# Substitutions in a nanobody against a bacterial Cys-tRNA(Pro)/Cys-tRNA(Cys) deacylase

Target deacylase: MTKPSNIKGEVFTRALRELSAAKVPYRVMSFQAEEKSAEEVTRETGFPLAQVVKTLLVQGASHKYYLALCPGDRQVNLKALARAINEKKVDMARREEVPKITGYFIGGVSPIGTHRPLPVVMDQSILGMPEIAVSAGQWGCQVVLRPSDLRQFLGSRTTVAPFAQFSHEG

Starting nanobody, numbered sequentially: QVQLVEYGGGSVQAGGYLRLSCVASGSITNFFRMGWYRQAPGKERELVASISEYGSTYYADSVKGRFTISRDNAKNTVYLQMNSLKPEDTAVYYCAAYVWGRTLIAYWGQGTQVTVSS

Structure prediction before any mutation:
């Protein structure tokens, strides 16, 4: 039996509070997290891997930080991402920078409720999905919502572009 | 309260096929998502396929193109058609059904053995 993982009676995170305050419709999936990966979310909840959206902190050559939203069955094409945001180069942020920049721990980064507003780059394929799961900012807690509602909530911080690729695309 | 019962497991030669079914009974009948998991000896349980209340499907890469999940909401039943079976598909297959309470709640079947011999 994969046990129902209910972190506690009510799950309170900055991300959930912000969504509720904005009256954005959402649902929550909870489970006991061990790996802190998109694959774990799919395994624990049955939610399709492509619809478990990773939130990744990246840094451009300008030293600016961005949050990249990438489907769980894909990887970020860093060159495509760089072109989409007009950076000469983009790299994954160093692990130690993630909590400092986002206010979240690695594996629990949410595009919602970061310490400071950060620009968000959403992979174009996400908009075609009926629902997506993103971290609620706590390990083992995922927000399920429509991608159009997330984009609208994030507003002008969001750029949509095709930058996610499958591991074997040449 | 929900009970999930799997049917259709057994032994088959490589290249053969099996069809699993899982019947849900009890007070809950509107499942957000139903799915099939499998666990081989010494390995972790893995999600094989799932299907939403709207018919949207997921398949593990290892079974894409060979397995098909479907559901019959009137019968509260989920099916897994398993074609082109390989010895690597040998496992206990578990049915899972998910319902929204305050959060997502999972119910599990007892499992059915599938053995694929070369």
């Amino acid at each position: 039996m994969t046990k129902p993982s209910n972190i506690k009676g009510e799950v309170f995170t900055r991300a959930l509070r912000e969504l509720s305050a904005a009256k954005v419709p959402y649902r929550v999936m909870s489970f006991q997290a061990e790996e802190k990966s998109a694959e774990e979310v799919t395994r624990e909840t049955g939610f399709p891997l492509a619809q478990v959206v990773k939130t990744l902190l990246v840094q451009g050559a300008s030293h600016k930080y961005y949050l990249a939203l990438c489907p769980g069955d894909r990887q970020v094409n860093l060159k495509a991402l760089a072109r989409a945001i007009n950076e000469k180069k983009v790299d994954m942020a160093r692990r130690e920078e993630v909590p400092k920049i986002t206010g979240y721990f690695i594996g629990g980064v949410s595009p919602i409720g970061t310490h400071r507003p950060l620009p968000v780059v959403m992979d174009q394929s996400i908009l075609g999905m009926p629902e997506i799961a993103v971290s609620a900012g706590q390990w083992g807690c995922q927000v399920v919502l429509r991608p159009s509602d997330l984009r609208q909530f994030l507003g002008s911080r969001t750029t949509v572009a095709p930058f996610a690729q499958f591991s074997h695309e040449g | 309260q929900v009970q999930l019962v799997e049917y259709g497991g057994g032994s088959v030669q490589a290249g053969g096929y099996l069809r699993l079914s899982c019947v849900a009974s009890g007070s809950i009948t509107n499942f957000f998502r139903m799915g099939w998991y499998r666990q081989a000896p010494g390995k972790e349980r893995e999600l094989v396929a799932s299907i939403s209340e709207y018919g949207s499907t997921y398949y593990a890469d290892s079974v894409k193109g060979r397995f098909t999940i479907s559901r019959d909401n009137a019968k509260n039943t989920v099916y897994l058609q398993m074609n082109s079976l390989k010895p690597e598909d040998t496992a206990v297959y578990y049915c899972a059904a998910y319902v929204w309470g305050r959060t997502l709640i999972a119910y599990w079947g007892q499992g059915t053995q599938v053995t694929v011999s070369s």

Every structure and binding effect described here was computed, not measured.

## Arginine 33 to histidine, tyrosine 98 to leucine

What these substitutions did to predicted binding was weaken it greatly. The nanobody's Arg33 had rested on target Gly46 and Pro48, and its Tyr98 on target Thr45. The shorter replacements may have fallen short of that loop, but no reliable pose emerged. The starting design remained the template.

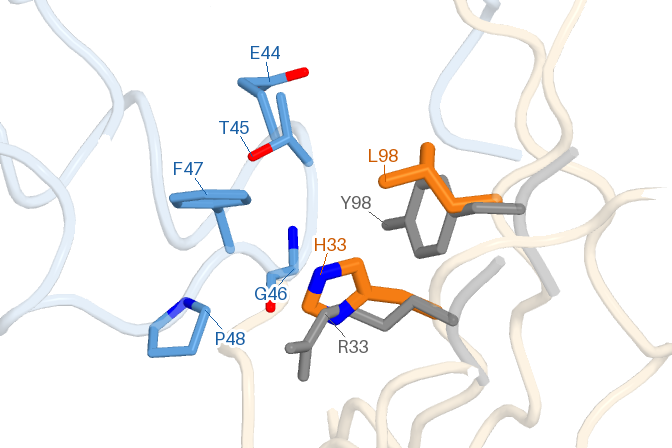
Arginine 33 to histidine and tyrosine 98 to leucine, overlaid on the earlier pose near target residues 44–48, with old side chains gray, new ones orange and the target blue. Each close-up shows one of several predicted models, with close polar atoms joined by dashes; the discussion ignores those that don't recur across predictions.

## Tyrosine 58 to lysine, threonine 103 to glycine

Modelled with the target, this candidate seemed a far weaker binder and could not be placed confidently. It gave up an aromatic ring against target Thr42 and Pro48 and a side chain against target Val28. Either loss could have mattered.

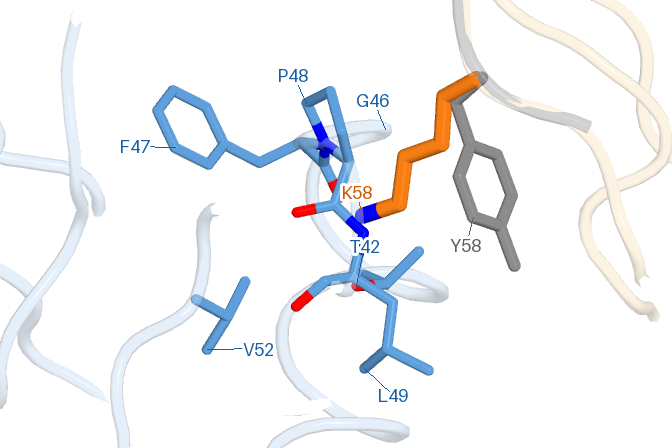
Tyrosine 58 to lysine, overlaid on the earlier pose near target Thr42 and Pro48.

## Phenylalanine 32 to tyrosine, tryptophan 100 to phenylalanine

When it came to this pair, predicted binding got much better. In CDR1, Phe32 had leaned on target Phe47, while Tyr32 lay against target Glu131 and hydrogen-bonded to it, presumably through the added hydroxyl. In CDR3, the smaller Phe100 kept target Arg27 and Met29 but let go of Val28. The new bond plausibly helped, though neither substitution was tested alone. Both entered the template.

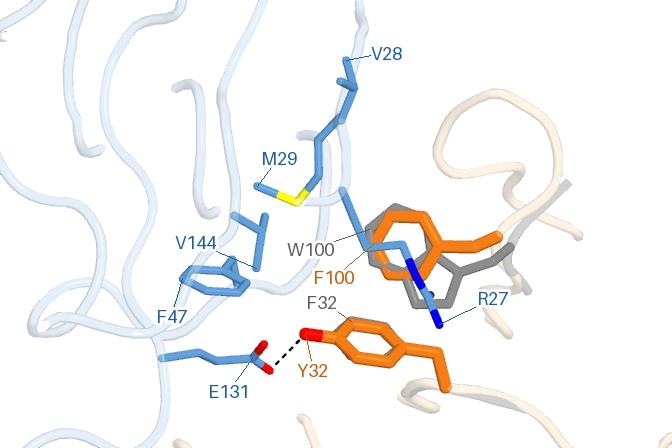
Phenylalanine 32 to tyrosine and tryptophan 100 to phenylalanine, with target Arg27, Met29, Phe47 and Glu131.

## Isoleucine 105 to threonine, alanine 106 to serine

With these substitutions introduced, computed binding weakened. Neither CDR3 position touched the target consistently before or after, so contacts did not explain the decline. The template stood.

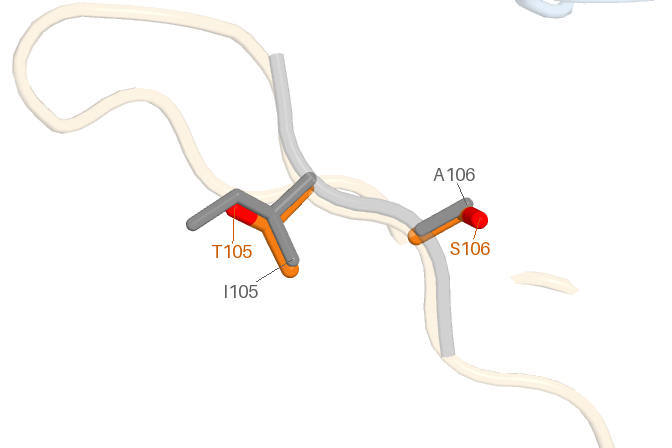
Isoleucine 105 to threonine and alanine 106 to serine, with no target residue close enough to draw.

## Tyrosine 54 to aspartate, leucine 104 to phenylalanine

The predicted effect was a sharp loss of binding, with no dependable pose. The template's Tyr54 had no lasting contact, but its Leu104 sat against target Met29 and Thr45 and shared a backbone hydrogen bond with target Val28. A rigid ring may have crowded that site.

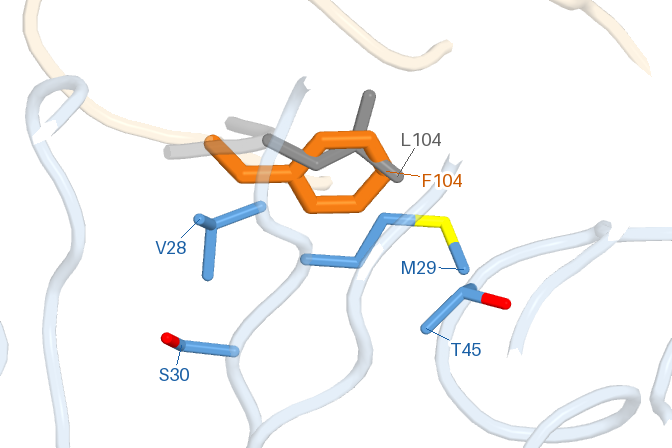
Leucine 104 to phenylalanine, near target Val28, Met29 and Thr45.

## Tyrosine 32 to histidine, threonine 103 to isoleucine

In the modelled complex, this candidate appeared to bind far more weakly, and its position was uncertain. Histidine, being shorter than tyrosine, may have missed target Glu131. Isoleucine also added bulk where Thr103 had only grazed target Val28 and Ser30.

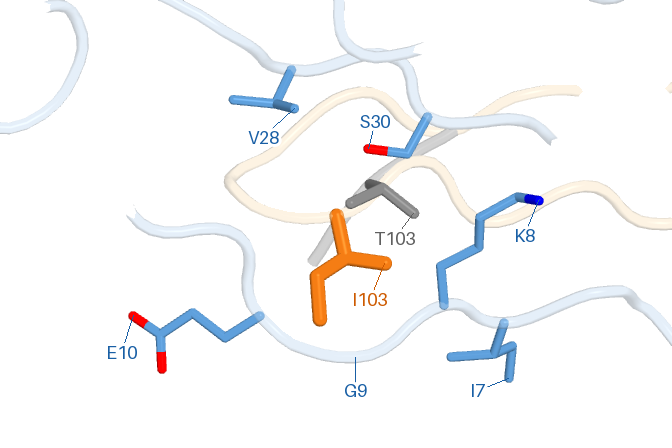
Threonine 103 to isoleucine, near target Val28 and Ser30.

## Tyrosine 58 to leucine, arginine 102 to histidine

As for these substitutions, predicted binding got much worse, leaving no trustworthy pose. The template's Tyr58 had covered target Thr42, Pro48 and Leu49, whereas its Arg102 only brushed target Glu10. Flat rings stack well on proline, which made the lost tyrosine a reasonable suspect.

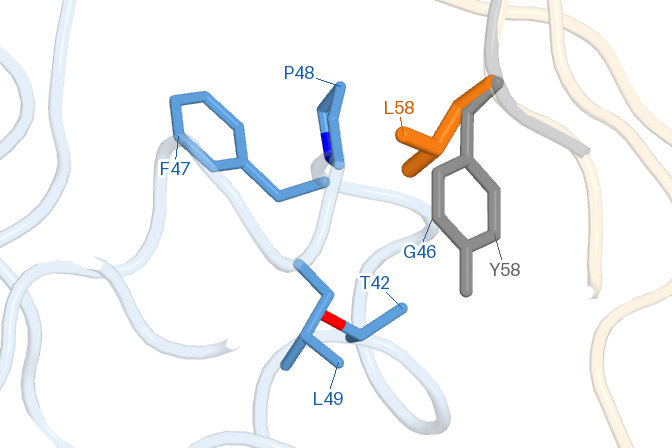
Tyrosine 58 to leucine, overlaid on the earlier pose near target Thr42, Pro48 and Leu49.

## Threonine 29 to serine, serine 52 to asparagine

Once these substitutions were made, modelled binding fell steeply and no convincing pose was found. Neither original residue had held a steady target contact, so the interface offered no explanation.

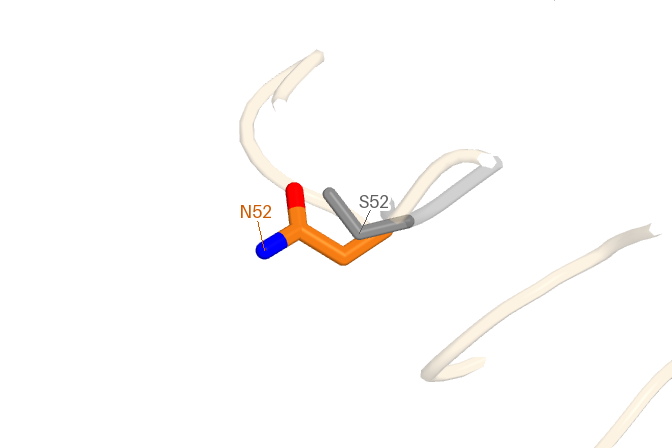
Serine 52 to asparagine, with no target residue near enough to show.

## Arginine 33 to leucine, tyrosine 98 to asparagine

What this pair did to computed binding was weaken it severely, with no settled pose. It disturbed the same contacts with target Thr45, Gly46 and Pro48 as the first candidate. Both candidates removed the Tyr98 ring, but both also altered position 33, so the cause stayed open.

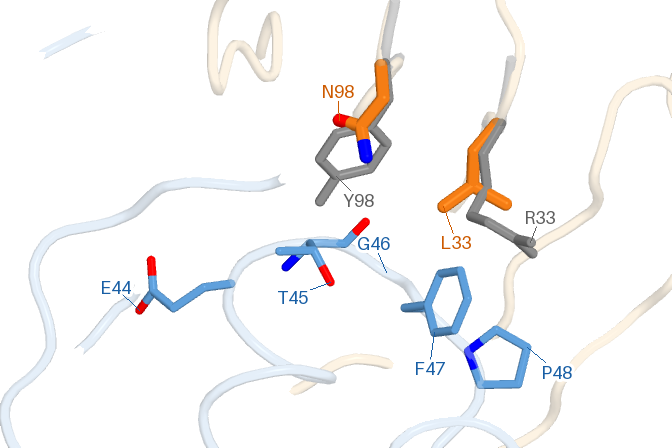
Arginine 33 to leucine and tyrosine 98 to asparagine, overlaid on the earlier pose near target Thr45, Gly46 and Pro48.

## Tyrosine 58 to arginine, leucine 104 to methionine

This candidate, as modelled, looked a much weaker binder and lacked a reliable pose. A flexible, charged chain replaced the ring on target Pro48, and an unbranched one replaced the leucine against target Met29 and Thr45. Either may have fitted less snugly.

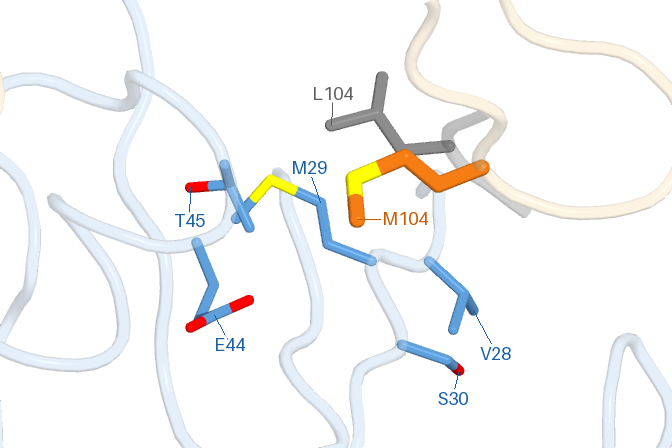
Leucine 104 to methionine, overlaid on the earlier pose near target Val28, Met29 and Thr45.

## Arginine 33 to isoleucine, tyrosine 54 to aspartate

With this pair, predicted binding got much better. Ile33 kept target Gly46 and traded Pro48 for Phe47, a natural partner for a compact hydrophobic side chain. Asp54 reached target Pro130, where tyrosine had made no steady contact. Elsewhere, the nanobody's Ser56 gained a hydrogen bond to target Gln51 and its Arg102 settled against target Glu10, while its Leu47 left target Gly46.

Credit could not be divided, but Asp54 was evidently tolerable, which pointed to Phe104 in the earlier loss. Both substitutions joined the template.

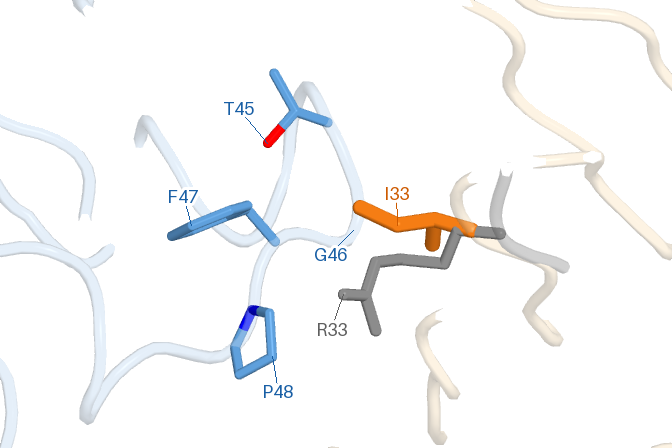
Arginine 33 to isoleucine, near target Gly46, Phe47 and Pro48.

## Isoleucine 33 to leucine, phenylalanine 100 to tyrosine

When these were introduced, computed binding dropped sharply and the pose became uncertain. Leucine moved the branch point of the side chain lying on target Gly46 and Phe47, and tyrosine added a hydroxyl to the ring against target Arg27 and Met29. One or both sites may have demanded a precise shape.

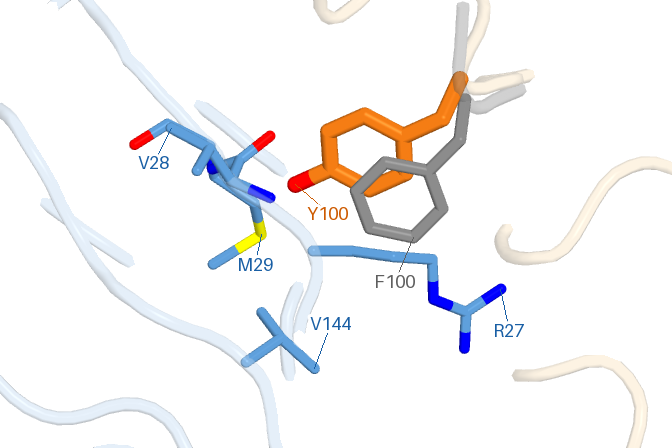
Phenylalanine 100 to tyrosine, overlaid on the earlier pose near target Arg27 and Met29.

## Tyrosine 32 to tryptophan, threonine 57 to arginine

What these substitutions did to predicted binding was leave it about the same. Trp32 retained the template's contact with target Phe47 and hydrogen bond to Glu131, and it reached target Met29 and Val144 instead of Arg27. Arg57, like threonine, only skimmed target Pro48.

Meanwhile, the nanobody's Phe100 lost target Met29, its Arg102 stopped resting on target Glu10, and its Leu104 lost the backbone bond to target Val28. Gains and losses may have cancelled, and the template was kept.

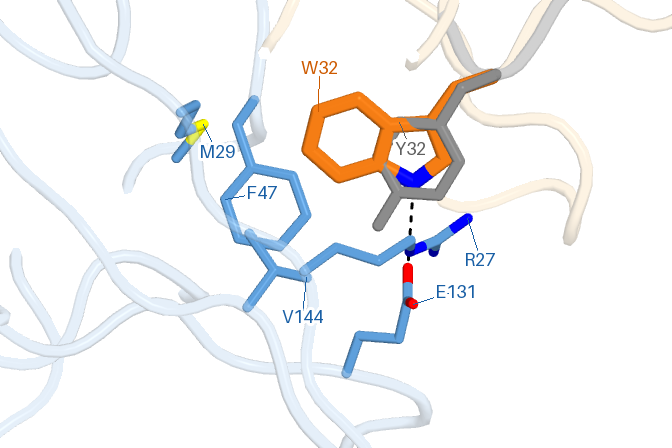
Tyrosine 32 to tryptophan, among target Arg27, Met29, Phe47, Glu131 and Val144.

## Serine 50 to threonine, arginine 102 to tyrosine

The modelled candidate seemed a far weaker binder, without a credible pose. The template's Ser50 had hydrogen-bonded to the backbone of target Gly46, a close approach that an extra methyl might obstruct. Tyrosine also could not replace the salt bridge Arg102 now made with target Glu10.

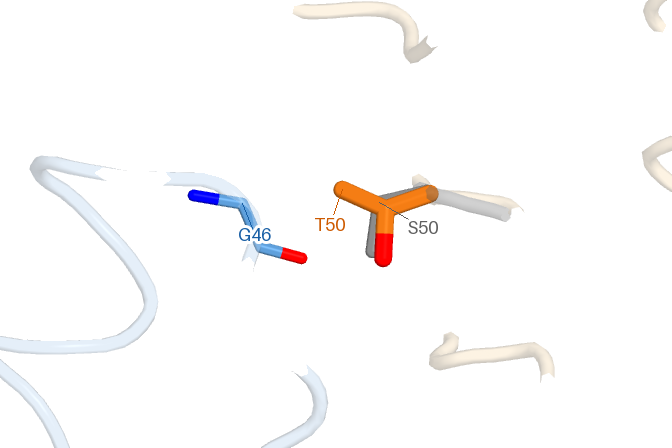
Serine 50 to threonine, overlaid on the earlier pose beside target Gly46.

## Isoleucine 33 to valine, tyrosine 58 to tryptophan

When it came to these substitutions, predicted binding got far worse, and no pose was dependable. Valine offered one carbon fewer to target Gly46 and Phe47. Tryptophan stayed aromatic but may have been too large for the patch at target Thr42, Pro48 and Leu49.

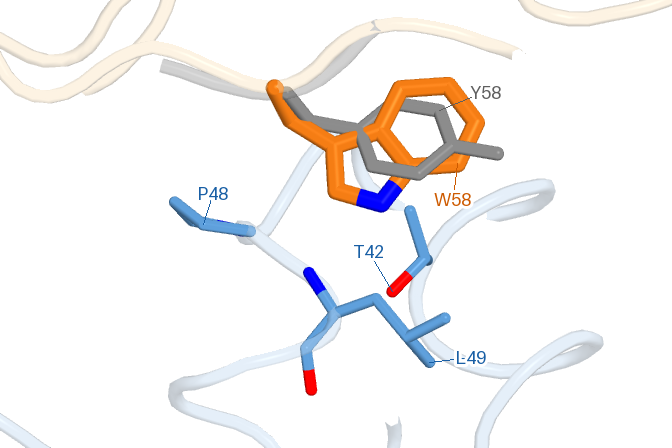
Tyrosine 58 to tryptophan, overlaid on the earlier pose near target Thr42, Pro48 and Leu49.

## Serine 50 to histidine, arginine 102 to lysine

With this pair introduced, computed binding weakened greatly and the nanobody could not be placed reliably. Histidine brought a ring where serine had sat against target Gly46. Lysine preserved the charge facing target Glu10, so either crowding at position 50 or arginine's particular geometry may have mattered.

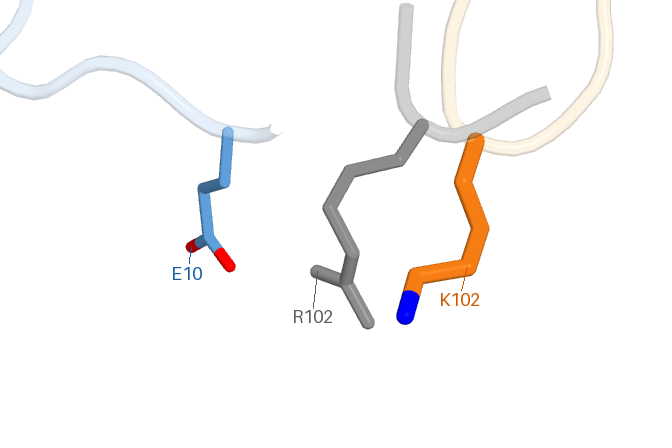
Arginine 102 to lysine, overlaid on the earlier pose beside target Glu10.

## What the predictions favor against this target

The best design carried Tyr32, Ile33, Asp54 and Phe100. It was predicted to bind far better than the start, with a confidently modelled interface.

Final nanobody: QVQLVEYGGGSVQAGGYLRLSCVASGSITNFYIMGWYRQAPGKERELVASISEDGSTYYADSVKGRFTISRDNAKNTVYLQMNSLKPEDTAVYYCAAYVFGRTLIAYWGQGTQVTVSS

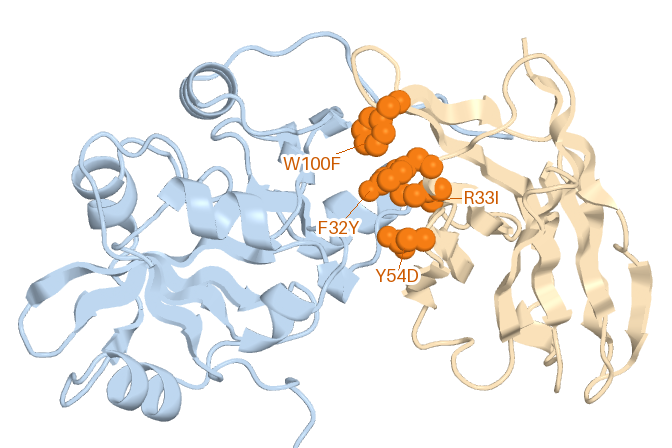
The final complex, with the target pale blue, the nanobody pale orange and the changed side chains as orange spheres.

Around target residues 42–49, the predictions favored the nanobody's hydrophobic Ile33 on Gly46 and Phe47, its small Ser50 bonding to the Gly46 backbone, and its Tyr58 and Tyr98 rings on Pro48 and Thr45, respectively. Its framework Tyr37 and Leu47 added contacts at target Arg43. Along the target's 27–29 strand, they favored Phe100, Thr103 and Leu104, the last with its backbone bond intact.

Position 32 suited a large aromatic residue able to hydrogen-bond to target Glu131, and position 102 an arginine facing target Glu10. The nanobody's Asp54 and Ser56 extended the interface to target Pro130 and Gln51.

The predictions discouraged replacing Tyr58, Tyr98, Arg102 or Leu104, enlarging Ser50, swapping Ile33 even for a close relative, or assuming that residues without target contacts were free to change. Because substitutions always came in pairs, each single-position preference remained an inference.